Biochemist: The target is a bacterial putative restriction endonuclease domain-containing protein.

Its sequence is: MMVANPTRHYTLEEYFELERRDEERYEYWNGEVFCMSGVSPEHDQIESNLNFHLRNKLAGRNCRVFLANMRIKVPSAPPYRYADLSALCGEARFEKIGGVDALTNPSLIIEVLSESTEAYDRGDKFTHYKSVPTFSEYLLIAQHRPHVTQFVKQDEGSWLQHEFNDLNAALNLVSLGCELTMTEVYQNITFDENAPPYNLRPSS

The starting nanobody is: EVQLVESGGGLVQAGGSLRLSCAASGSISSADIIGWYRQAPGKQRVVVASINNVGMTGYSNSVKGRFTISRDNAKNTVYLQMNSLKPEDTAVYYCWLDVSNNEYYWGQGTQVTVSS

Structural biologist: Every structure and outcome here is predicted, not measured.

Biochemist: Numbering each chain sequentially, what does M56Q in the nanobody's CDR2 do?

Structural biologist: It ranks lower. Methionine lies against target N49, F52 and Q187. Glutamine keeps the latter two contacts and hydrogen-bonds to N49 and Q187, but those bonds apparently don't repay the loss of a hydrophobic side chain.

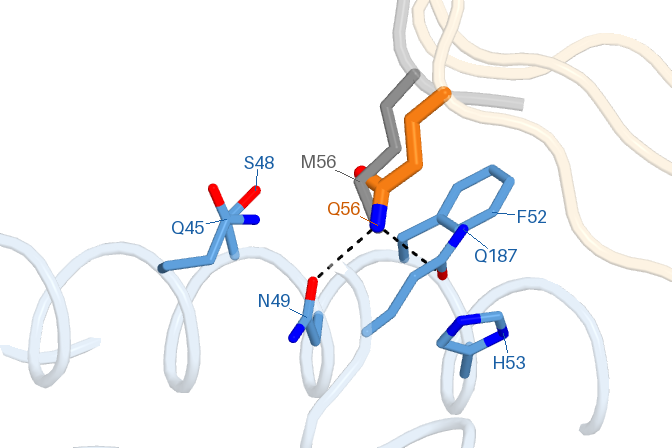
M56Q near target N49, F52 and Q187, with the old side chain gray, the new one orange and target residues blue. In every panel, a dashed line is a polar contact in that particular model; the discussion ignores those that don't recur across predictions.

Biochemist: What about D32Q/I33R in CDR1?

Structural biologist: That mutant ranks far lower, with no reliable placement on the target. In the parent sequence, D32 forms a salt bridge with target R55, while I33 rests against F52 and R55. Removing a negative charge and adding a positive one may repel that arginine, though I can't separate the two effects.

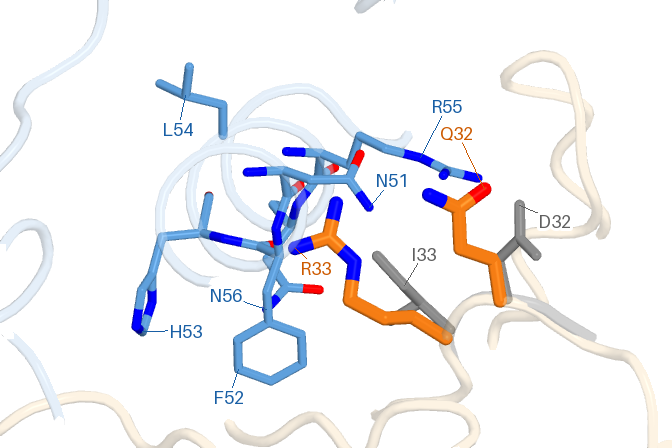
D32Q/I33R overlaid on the parent pose, near target F52 and R55.

Biochemist: And D32W?

Structural biologist: Far lower, and the pose is uncertain. Tryptophan can't form the salt bridge to target R55, and its bulk may be hard to accommodate.

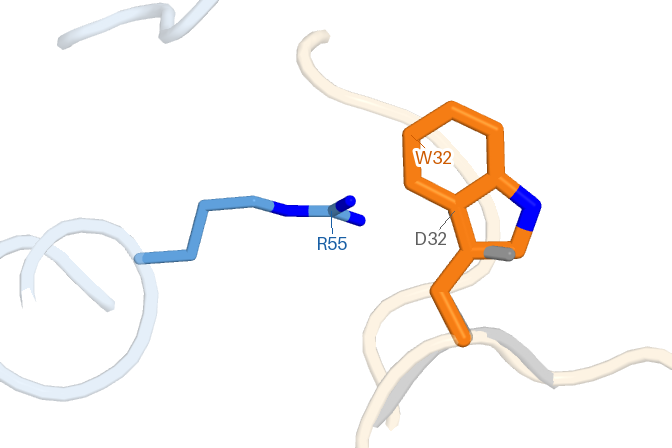
D32W overlaid on the parent pose, beside target R55.

Biochemist: How does S50T/Y104L fare, spanning CDR2 and CDR3?

Structural biologist: It falls far below the parent sequence, without a trustworthy pose. Binder S50 touches target F52 and hydrogen-bonds to N56, whereas binder Y104 only grazes G60 and R61. Threonine's extra methyl could crowd the target helix, but either mutation might be responsible.

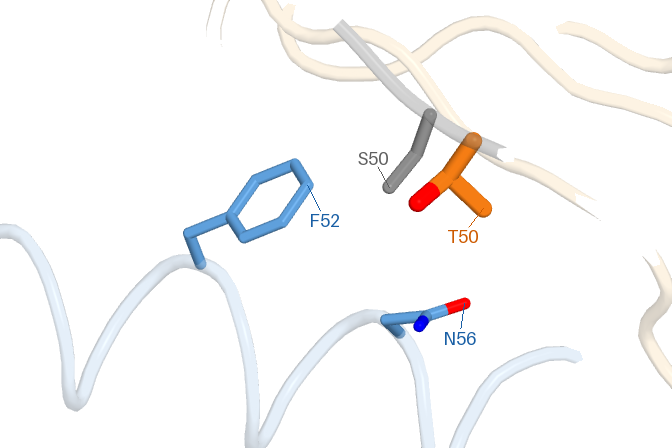
S50T beside target F52 and N56.

Biochemist: What happens with I33W?

Structural biologist: It ranks far lower, and the complex can't be modelled with confidence. The indole may be too large for isoleucine's place against target F52 and R55.

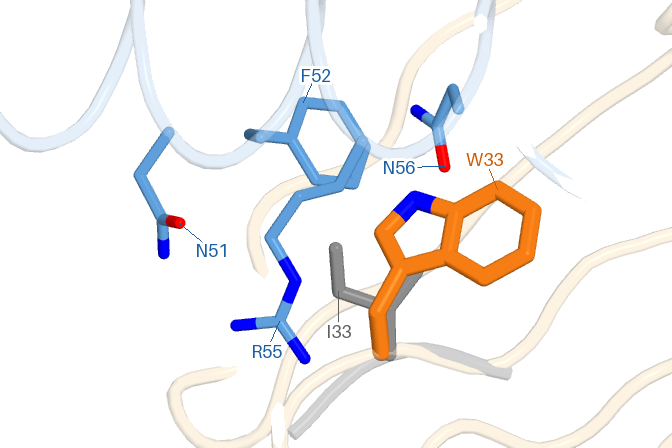
I33W overlaid on the parent pose, near target F52 and R55.

Biochemist: And I33V?

Structural biologist: Also far lower, with no dependable pose. Valine is just one carbon smaller, which suggests that hydrophobicity isn't enough and that the side chain must reach target F52 and R55.

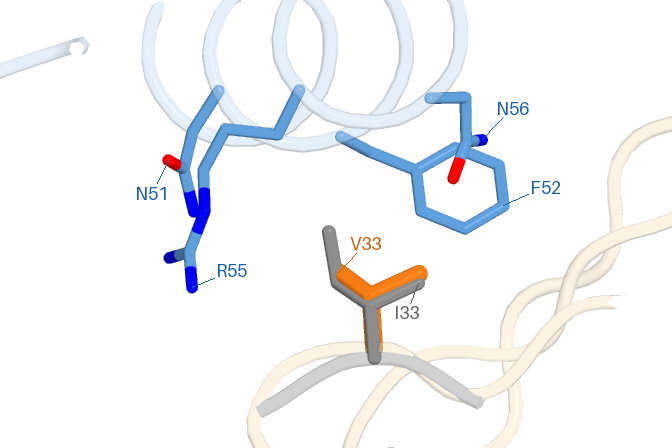
I33V overlaid on the parent pose, near target F52 and R55.

Biochemist: What does Y104E do?

Structural biologist: This mutant ranks higher and becomes the parent sequence. Where tyrosine skims the target loop at G60 and R61, glutamate hydrogen-bonds to the G60 backbone. A carboxylate is a good partner for a backbone amide, so it plausibly turns a marginal contact into an anchor.

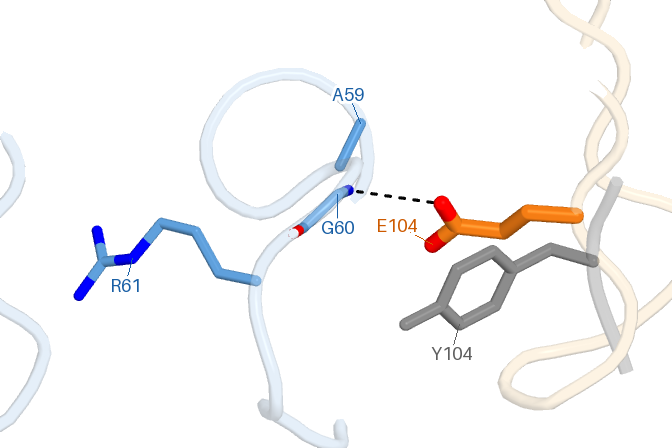
Y104E beside target A59, G60 and R61.

Biochemist: On that background, what about I33F?

Structural biologist: It ranks far lower, leaving the binder's placement unclear. A rigid phenyl ring may fit poorly against target F52 and R55, despite being hydrophobic like isoleucine.

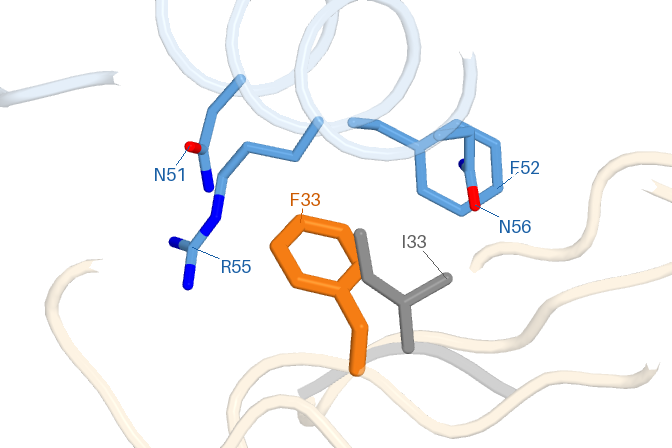
I33F near target F52 and R55.

Biochemist: And I33F/D98F, which adds a CDR3 mutation?

Structural biologist: The pair lands far below the parent sequence, again without a credible pose. It alters the packing at binder position 33 and removes D98's salt bridge to target R55. Since I33F alone causes a large drop, this says little about D98F.

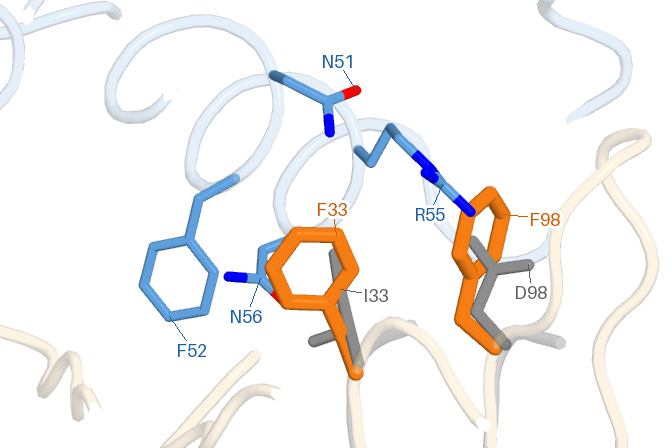
I33F/D98F overlaid on the parent pose, near target F52 and R55.

Biochemist: How does I33H compare?

Structural biologist: It ranks about the same, so isoleucine stays. Histidine preserves the packing against target F52 and R55, though binder W96 loses contact with target N56. Its compact ring may approximate isoleucine's size, where valine is too small and phenylalanine and tryptophan too large.

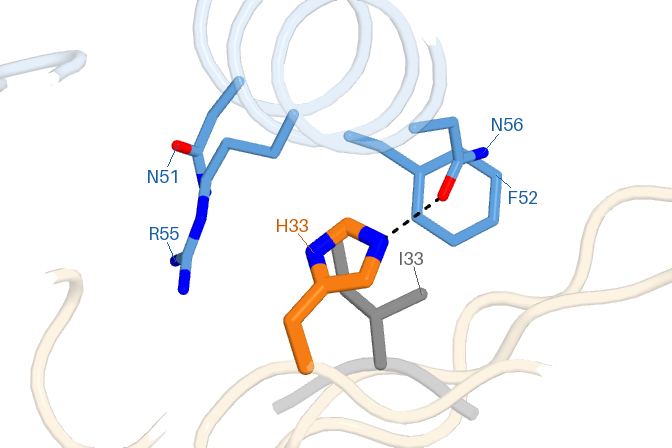
I33H near target F52 and R55.

Biochemist: What about D98F alone?

Structural biologist: It ranks higher and joins Y104E in the parent sequence. Phenylalanine lies against target R55 in place of the salt bridge, and binder D32 gains a hydrogen bond to target N51. Aromatic rings pair well with arginine, so a cation–π interaction may outweigh the lost charge pair.

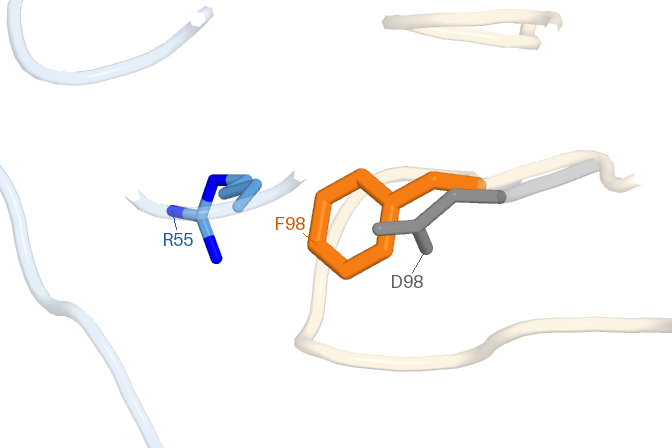
D98F beside target R55.

Biochemist: What does N102M do in CDR3?

Structural biologist: The ranking is essentially unchanged, and asparagine is kept. It sits against target R64, which methionine only brushes. Elsewhere, binder W106 gains contact with target G60 while binder Y37 loses a hydrogen bond to target N56, so the changes may cancel.

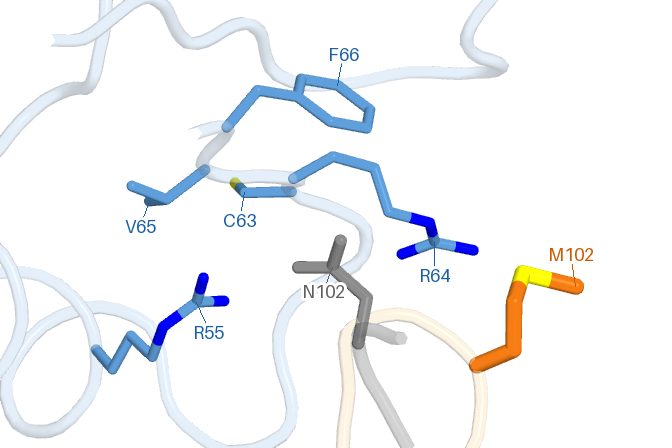
N102M near target R55, R64 and V65.

Biochemist: And D32A/T57G, in CDR1 and CDR2?

Structural biologist: That ranks far lower, with an unresolved pose. Alanine can't make D32's hydrogen bond to target N51. Binder T57 bonds to target Q187 through its backbone, which glycine retains but may make too flexible. Neither mutation is isolated here.

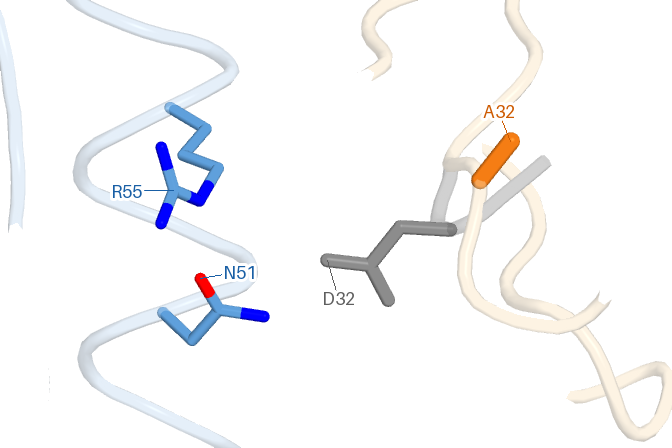
D32A overlaid on the parent pose, near target N51 and R55.

Biochemist: How about N52R in CDR2?

Structural biologist: It drops far down the ranking, and no reliable pose emerges. The binder's asparagine nestles against target F52, where a long, charged arginine may not fit.

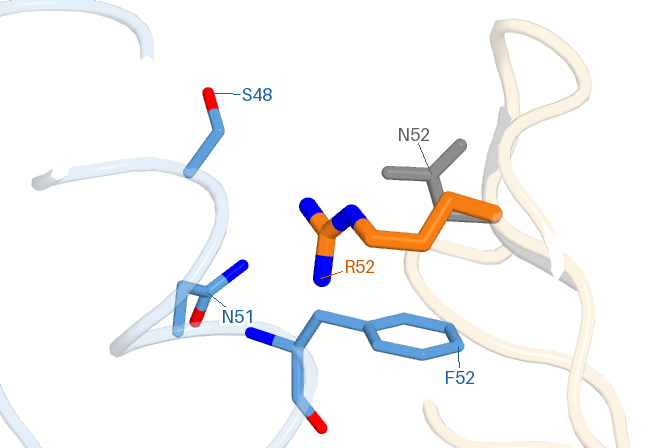
N52R overlaid on the parent pose, near target S48, N51 and F52.

Biochemist: What happens with F98L?

Structural biologist: It ranks lower, so phenylalanine remains. Both side chains contact target R55, so the contacts alone don't explain the difference. It would fit a preference for an aromatic face against arginine.

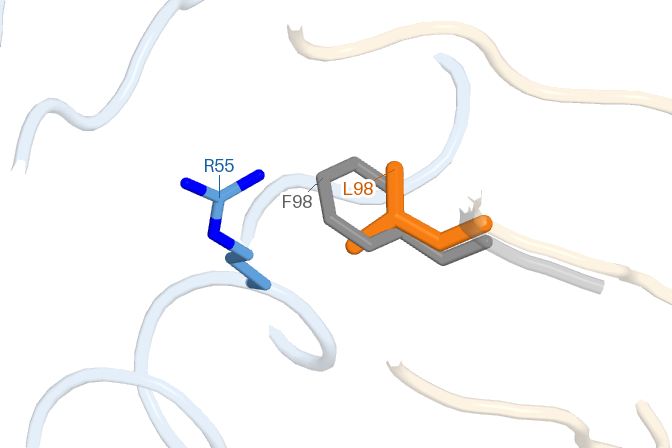
F98L beside target R55.

Biochemist: And S50N/G58A, both in CDR2?

Structural biologist: The mutant ranks higher, and both mutations are kept. Binder N50 packs against target F52 and N56, giving up serine's hydrogen bond to N56. Binder A58 meets F52, which glycine scarcely reaches. Target N56 also loses a hydrogen bond from binder Y37 and contact with binder W96. Fuller packing around F52 may outweigh those losses, but neither mutation can take sole credit.

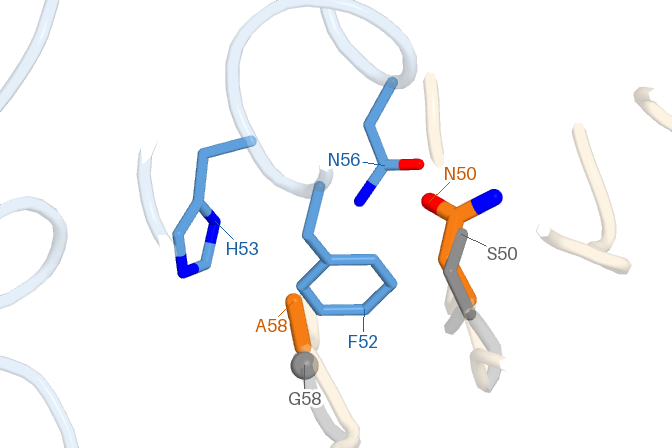
S50N/G58A near target F52, H53 and N56.

Biochemist: Which design is best overall?

Structural biologist: S50N/G58A/D98F/Y104E, which ranks far higher than the start and has a confidently predicted interface.

Its sequence is: EVQLVESGGGLVQAGGSLRLSCAASGSISSADIIGWYRQAPGKQRVVVANINNVGMTAYSNSVKGRFTISRDNAKNTVYLQMNSLKPEDTAVYYCWLFVSNNEEYWGQGTQVTVSS

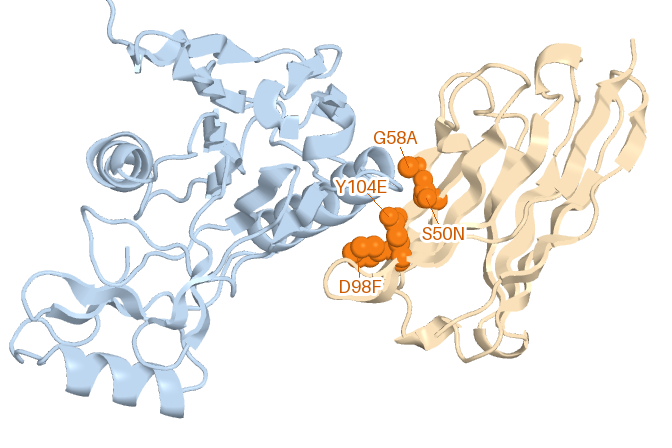
The final complex, with the target pale blue, the binder pale orange and the side chains of S50N/G58A/D98F/Y104E as orange spheres.

Biochemist: So what does this target want from a binder?

Structural biologist: The predictions favor close packing around F52 and R55 on the target helix. Binder I33, N50, N52, M56 and A58 surround F52. Position 33 also meets R55 and appears to need a medium-sized side chain, isoleucine or histidine. Methionine is preferred to glutamine at 56, and an aromatic ring at 98 suits R55 better than aspartate or leucine.

Hydrogen bonds frame that patch. Binder E104, Y37 and N102 engage the target backbone at G60, N56 and V65, respectively. N102 also bonds to target R55, and the backbone of binder T57 to target Q187. The binder's W96 and W106 cover target A59.

The predictions argue against valine, phenylalanine or tryptophan at binder position 33, and against arginine at 52. They also favor keeping D32, since every mutant replacing it ranks far lower, although it isn't among the final design's contacts. The pairs D32Q/I33R, S50T/Y104L and D32A/T57G are likewise disfavored.